The target is the UPF0235 protein SLG_03290 from Alphaproteobacteria.

Target sequence: MPVRRDGADLMLAVRLTPRAARERIGSTFADAHGQRWLQVSVTAPPDKGRANAALIALLARRLRLPQSSILLETGDTNRLKRLRLTGADPGAEESLRDIAGQERSTA

Starting antibody Fv, with its heavy chain (HC) and light chain (LC) each numbered sequentially: VH: QVQLVQSGAEVKKPGASVKVSCKAFGYTFTSYLMHWVRQAPGQGLEWVGWIVPDNGMTNYAQKFQGRVTMTRDTSISTAYMELSRLRSDDTAVYYCARAKPSRVAFDIWGQGTMVTVSS VL: DIQMTQSPSSVSASVGDRVTIACRASESISYELNWYQQRPGKAPQLLIYAASNLESGVPSRFSGSGSGTDFTLTINSLQPEDFATYYCQQTYKKPVTFGGGTKLEIK

In silico complex, binder last:
């Protein structure tokens, strides 16, 4: 499961594909170390933080959260990113876990 | 012009509290994080924590947990940092600094507020 | 916590010189490193984010490089306004930590 609760916040692990033909929240995959990542595609290019901003905007729309509450914690220049969804309520948590569980959550 | 303007210098005794303000100009206050960083005289920079102005969520460095409170008033685009139970080693310049949610980089800084803690 | 070590702690140079400042992380931080300039009596200013990206408005004589644990800031053709203290900052892991600074002085 690429989603973890940290107090009032949610932590989300994402693999971002910039310059994609469409915006998409895809399936979850496991890396060589057993870490799970939610695959997300955006149409924005990777430079000057544009892909990162598009990722945040897409998640905010899908989860009905303010963009300013979703923070990039690590992965500014890396396709593998960790986001903090600050103050995410149980409804947003349920929605995110449902999206990420499409590859069969192993939680 | 984008800027952060902080409250003036403070002199406090050990055991007191201080509340520093940081008013934002020229941008949408609720669209950016506000960080606080301090710098003791002749020393480097130390991160204190952040606040999300839109929802009021905070995150503090462990060192300050229990002594620091960060708040904001979105109607006047102002962030606040309050540090309690002051001791002499809290003497420092305290800065507010803005960051985008999509990038962990402090692109605009306030001018700093000197807080002196002395008996 | 991730320790950031800058070297040298101070350097003397003349206008027109090329100066290189090093920053080393106690563990790999990928490219998650920023550089700040602090002139005497002033607040820090962002120069470079994500190891090598020049912040808008920063002169092209500044450049950053490196990844993993070893990073450098280079100033080509030093100008009078460049005499300041320079700080690196890692953003890979909380808490965000800064290097101890490198003071660049006029020779």

Nothing here comes from a binding experiment; every structure and every outcome is a prediction.

The first variant combines HC L33I with LC Y31S and K94Y, and it is predicted to bind worse than the starting design, its parent. In the parent, HC Leu33 rests against target Leu71, LC Tyr31 grazes target Thr77, and LC Lys94 forms a salt bridge with target Glu73 near the like-charged target Arg84. Tyrosine would remove both the attraction and the repulsion, but the variant cannot be placed reliably, so the cause stays open.

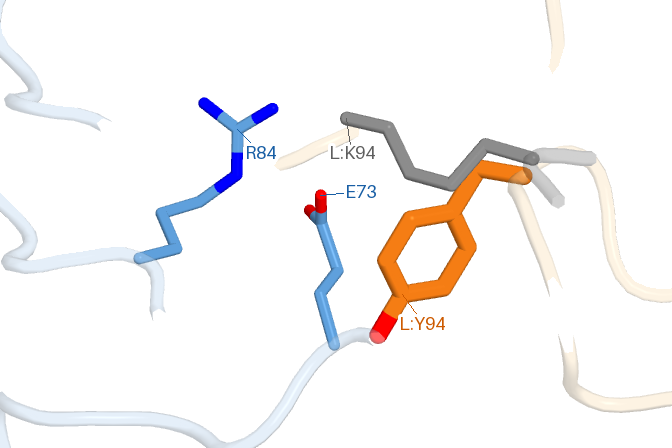
LC K94Y near target Glu73 and Arg84, overlaid on the parent's pose, with the old side chain gray, the new one orange and target residues blue. Throughout, dashed lines are the polar contacts of just the one model drawn; the text goes by what most predictions agree on, which may be fewer bonds.

HC S102T and R103G with LC E32D underperform in silico. The parent's HC Ser102 lies against target Asn52 and Ala53, HC Arg103 brushes target Lys48 and Asp76, and LC Glu32 hydrogen-bonds to the backbone of target Gly75 and Asp76. A shorter acid could alter those bonds and glycine could loosen CDR-H3, though there is no dependable structure to confirm either idea.

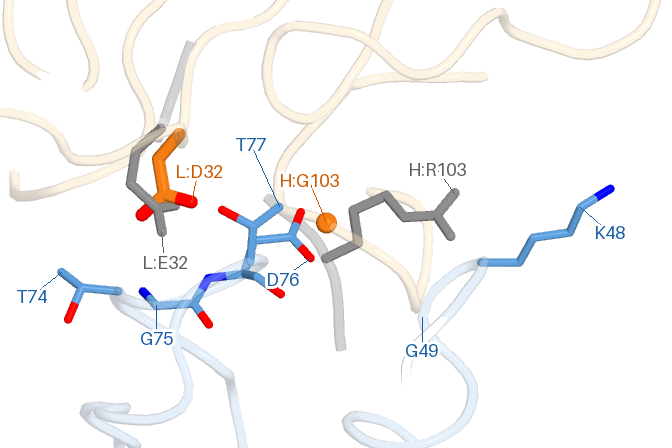
LC E32D and HC R103G overlaid on the parent's pose, with target Lys48, Gly49 and Thr74 to Thr77.

With HC T30R, HC N55D and LC Y49N, predicted binding is weaker. In the parent, HC Thr30 makes a backbone hydrogen bond to target Ser68, HC Asn55 hydrogen-bonds to target Thr86, and the framework residue LC Tyr49 skims target Lys48 and Asp76. The new contacts are uncertain. Aspartate lacks asparagine's side-chain hydrogen-bond donor, which is one possible cost.

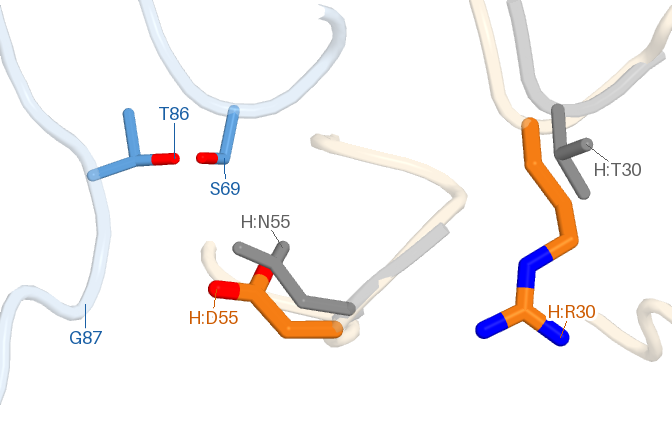
HC N55D and T30R overlaid on the parent's pose, with target Ser69, Thr86 and Gly87.

HC V104L alone is predicted to be harmful. HC Val104, in CDR-H3, only just reaches the target strand at Leu72 and Glu73. Leucine is longer and similarly hydrophobic, but this variant has no well-defined placement, and the contacts do not explain the loss.

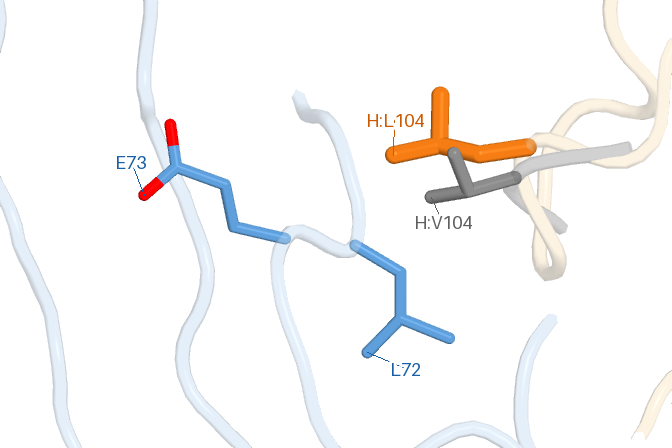
HC V104L overlaid on the parent's pose, beside target Leu72 and Glu73.

A variant carrying HC L33A, HC R103T and LC E32N is predicted to bind worse. Its position on the target is unresolved, so only the parent offers clues. Alanine may fall short of target Leu71, threonine gives up a positive charge near target Asp76, and asparagine may not reproduce the bonds from LC Glu32 to the target backbone.

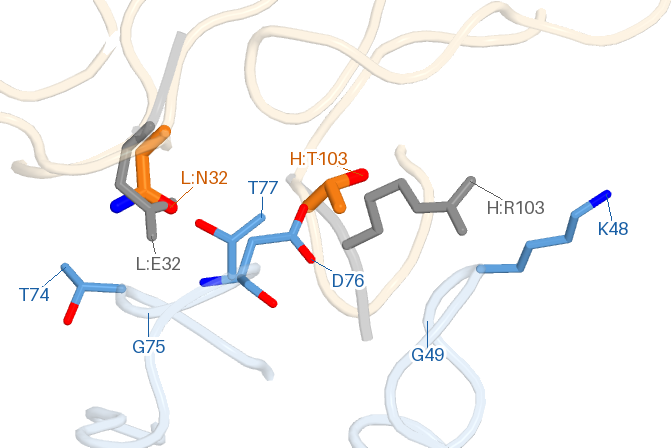
LC E32N and HC R103T overlaid on the parent's pose, with target Lys48, Gly49 and Thr74 to Thr77.

HC M57N, P101S and A105T together weaken predicted binding. The parent's HC Met57 covers target Thr86 and Gly87, while HC Pro101 meets target Ser68 and shares a backbone-to-backbone hydrogen bond with target Leu72. HC Ala105 has no lasting contact. No trustworthy complex emerges, but losing methionine's nonpolar surface or proline's rigidity could plausibly matter.

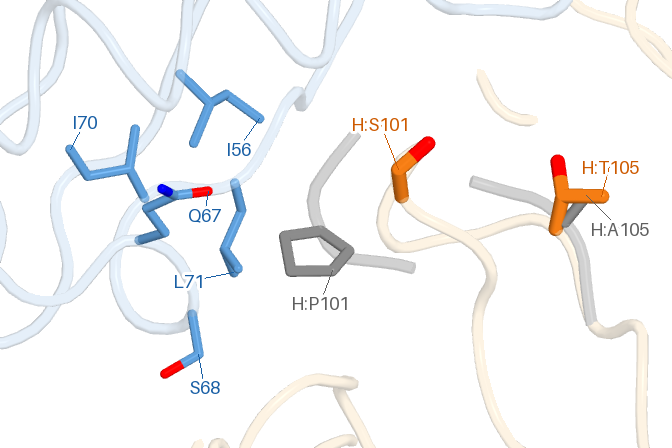
HC P101S and A105T overlaid on the parent's pose, with target Ile56, Gln67, Ser68, Ile70 and Leu71.

Pairing HC P101F with LC E32N gives a variant that underperforms in silico. Both original residues bond to the target's main chain, HC Pro101 at Leu72 and LC Glu32 at Gly75 and Asp76. A bulky ring and a shorter, neutral amide might each disturb that geometry, although the modelled arrangement is too doubtful to say.

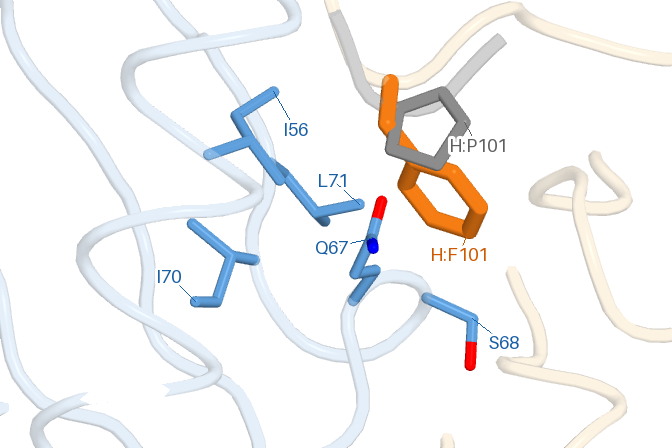
HC P101F with target Ile56, Gln67, Ser68, Ile70 and Leu71.

The combination of HC S31A, HC L33K and LC E32Y is predicted to be harmful. HC Ser31 has only a glancing contact with target Ser68, so the other substitutions seem likelier causes. Lysine would put a charge beside the hydrophobic target Leu71, and tyrosine could crowd target Gly75 and Asp76. Without a settled binding mode these remain guesses, and the starting design is still the parent.

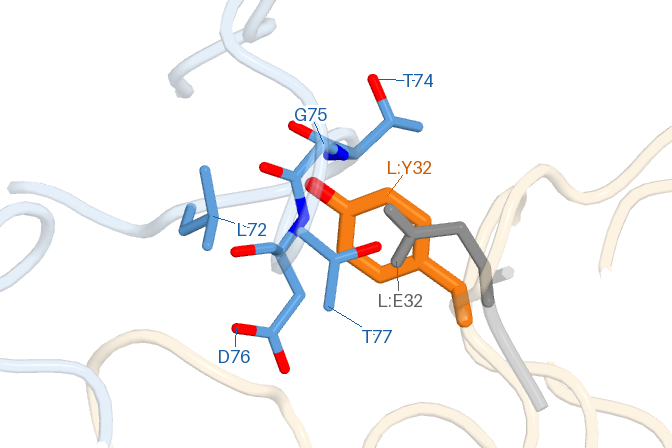
LC E32Y overlaid on the parent's pose, with target Leu72 and Thr74 to Thr77.

With HC M34I and P53A, the antibody is predicted to bind better. These positions, in CDR-H1 and CDR-H2, make no consistent target contact before or after, so direct contacts do not explain the gain. They adjoin the interface residues HC Leu33, Val52 and Asp54, and may adjust how the loops present them. Both substitutions pass into the new parent.

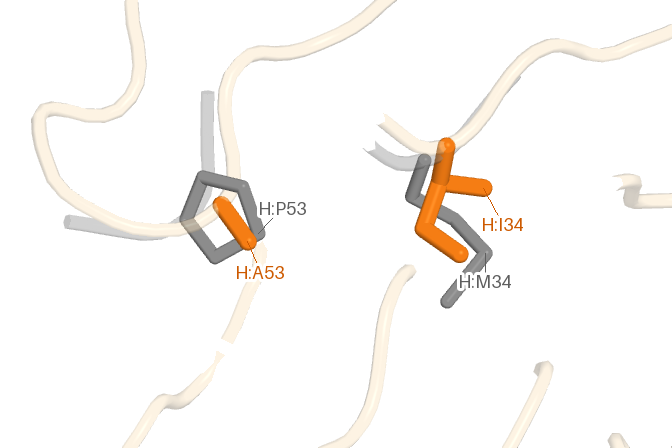
HC M34I and P53A, with no target residue near enough to be drawn.

Adding HC S31R, HC V104L and LC Y31S makes predicted binding much stronger. HC Arg31 and LC Ser31 merely graze target Ser68 and Thr77, respectively, as their predecessors do. The clearest change is in CDR-H3: where valine lightly touches target Leu72, Glu73 and Asp76, HC Leu104 sits snugly against them and against target Thr74. Meanwhile, HC Pro101 loses its contact with target Ser68.

The fuller packing is a tempting explanation, yet HC V104L alone is predicted to be harmful in the starting design. Its value therefore seems to depend on the accompanying substitutions, on HC M34I and P53A, or on both. The whole variant becomes the parent.

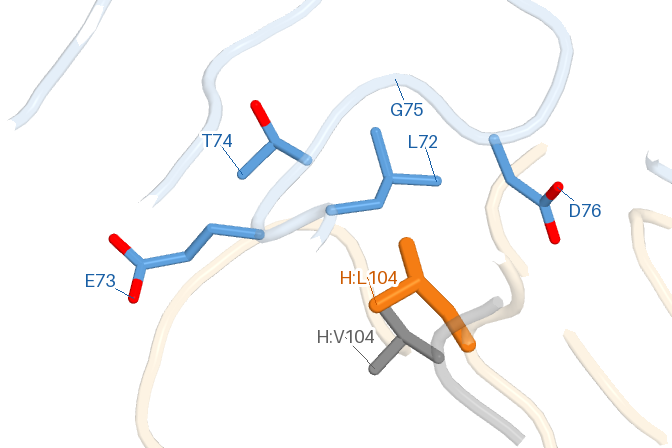
HC V104L beside the target stretch from Leu72 to Asp76.

HC V52N and D54F with LC T91R are predicted to bind far worse. In the parent, HC Val52 leans on target Leu71, HC Asp54 touches and hydrogen-bonds to target Ser68, and LC Thr91 just reaches target Glu73. The variant cannot be positioned with confidence. Asparagine probably suits the hydrophobic contact poorly, phenylalanine's side chain cannot make the hydrogen bond, and arginine may be too large despite the acid nearby.

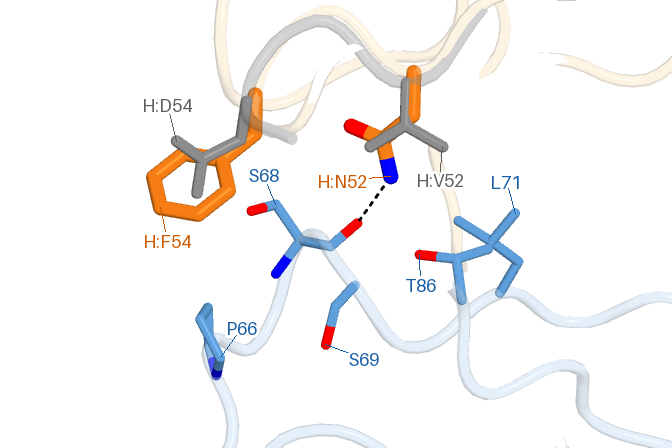
HC V52N and D54F with target Pro66, Ser68, Ser69, Leu71 and Thr86.

On its own, HC N55Q underperforms the parent in silico. Asparagine's hydrogen bond to target Thr86 disappears, and glutamine instead makes faint contact with target Pro66, Ser68 and Ser69. The amide is the same but sits one methylene farther out, which suggests that reach matters here as well as chemistry. HC Asn55 stays.

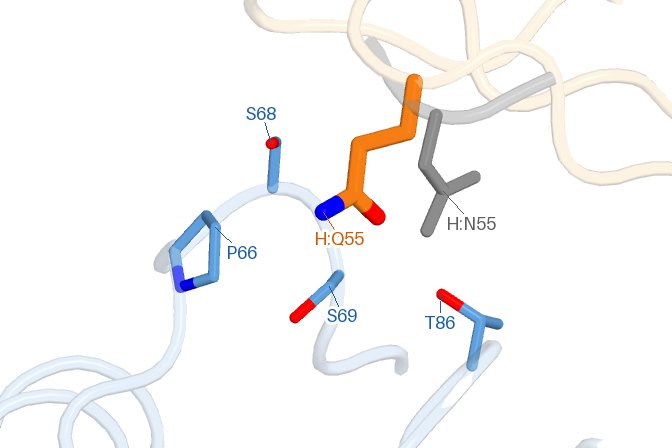
HC N55Q with target Pro66, Ser68, Ser69 and Thr86.

The single substitution HC A105F is predicted to be very helpful. Alanine has no stable contact, and even phenylalanine only brushes target Asp76. The larger change is at HC Arg103, which now hydrogen-bonds to the backbone of target Lys48, lies against target Gly49 and forms a salt bridge with target Asp76. The ring may brace CDR-H3 so that the arginine can engage these target loops. HC Phe105 is carried forward.

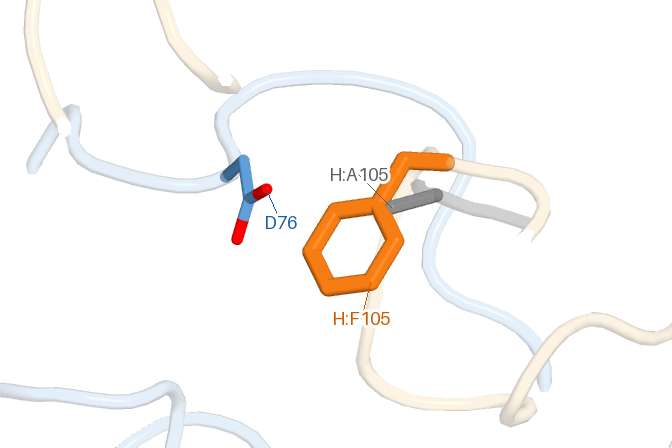
HC A105F beside target Asp76.

Predicted binding is far weaker with HC S102P and LC E32D. The parent's HC Ser102 contacts target Asn52 and Ala53, with a backbone hydrogen bond to the former. Proline, which has no backbone NH, lacks that bond and meets target Ile56 and Leu72 instead. LC Glu32 bonds to the backbone of target Gly75, whereas LC Asp32 bonds to target Thr77 and the backbone of target Asp76, bringing two negative charges close together.

Other contacts shift too. HC Val52 moves from target Leu71 to Thr86, HC Asn55 gains a bond to the backbone of target Thr86, and HC Asp54 loses its packing against target Ser68. HC Pro101 regains contact with that serine but loses its backbone bond to target Leu72. The new contacts apparently fail to repay those lost, though neither substitution can be blamed alone. The parent is kept.

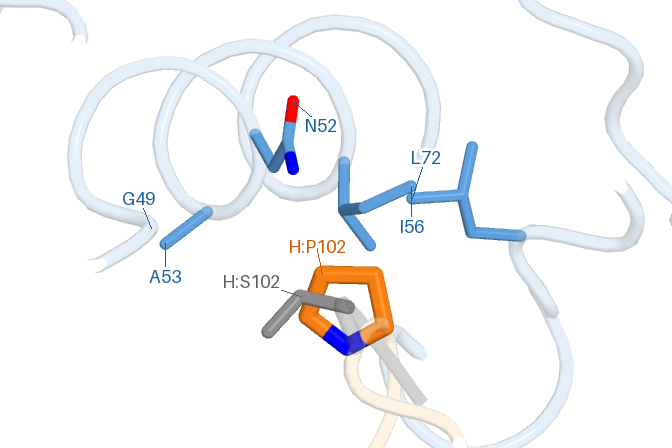
HC S102P with target Gly49, Asn52, Ala53, Ile56 and Leu72.

HC L104I is predicted to be harmless, leaving binding about the same. Isoleucine nestles against target Leu72, Glu73, Thr74 and Asp76 just as leucine does, so this site appears to tolerate either branching pattern. With no clear gain, the parent retains leucine.

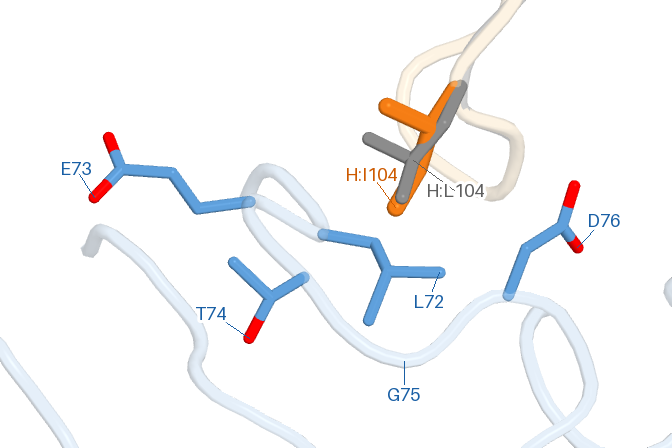
HC L104I beside the target stretch from Leu72 to Asp76.

The best design overall carries HC S31R, M34I, P53A, V104L and A105F with LC Y31S. It is predicted to bind far better than the starting design, and its interface is modelled with confidence.

Final sequence: VH: QVQLVQSGAEVKKPGASVKVSCKAFGYTFTRYLIHWVRQAPGQGLEWVGWIVADNGMTNYAQKFQGRVTMTRDTSISTAYMELSRLRSDDTAVYYCARAKPSRLFFDIWGQGTMVTVSS VL: DIQMTQSPSSVSASVGDRVTIACRASESISSELNWYQQRPGKAPQLLIYAASNLESGVPSRFSGSGSGTDFTLTINSLQPEDFATYYCQQTYKKPVTFGGGTKLEIK

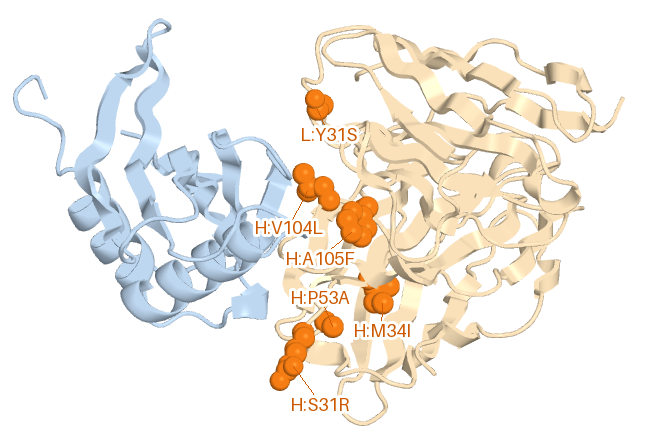
The whole final complex, with the target pale blue, the binder pale orange and side chains that differ from the start as orange spheres.

The predictions favor a binder that follows the target strand from Leu71 to Thr74 and holds the loop beyond it. Target Leu71 is surrounded by nonpolar side chains from HC Leu33, Trp50, Val52 and Pro101, while HC Trp50 and Met57 cover target Thr86. In CDR-H3, the favored arrangement has HC Pro101 pairing with the backbone of target Leu72, a small HC Ser102 against the target helix at Asn52, and a positive HC Arg103 reaching target Asp76, apparently supported by an aromatic ring at HC 105. Leucine and isoleucine both suit HC 104 in the final background, though leucine does not suit it in the starting one.

Among polar contacts, the predictions favor HC Asp54 at target Ser68, the short amide of HC Asn55 at target Thr86, and the longer acid of LC Glu32 at the backbone of target Gly75. They argue against lengthening HC Asn55 to glutamine. They also disfavor every variant that replaces HC Leu33, Val52, Asp54, Pro101, Ser102, Arg103 or LC Glu32, although those substitutions come only in combinations, so their individual costs remain uncertain.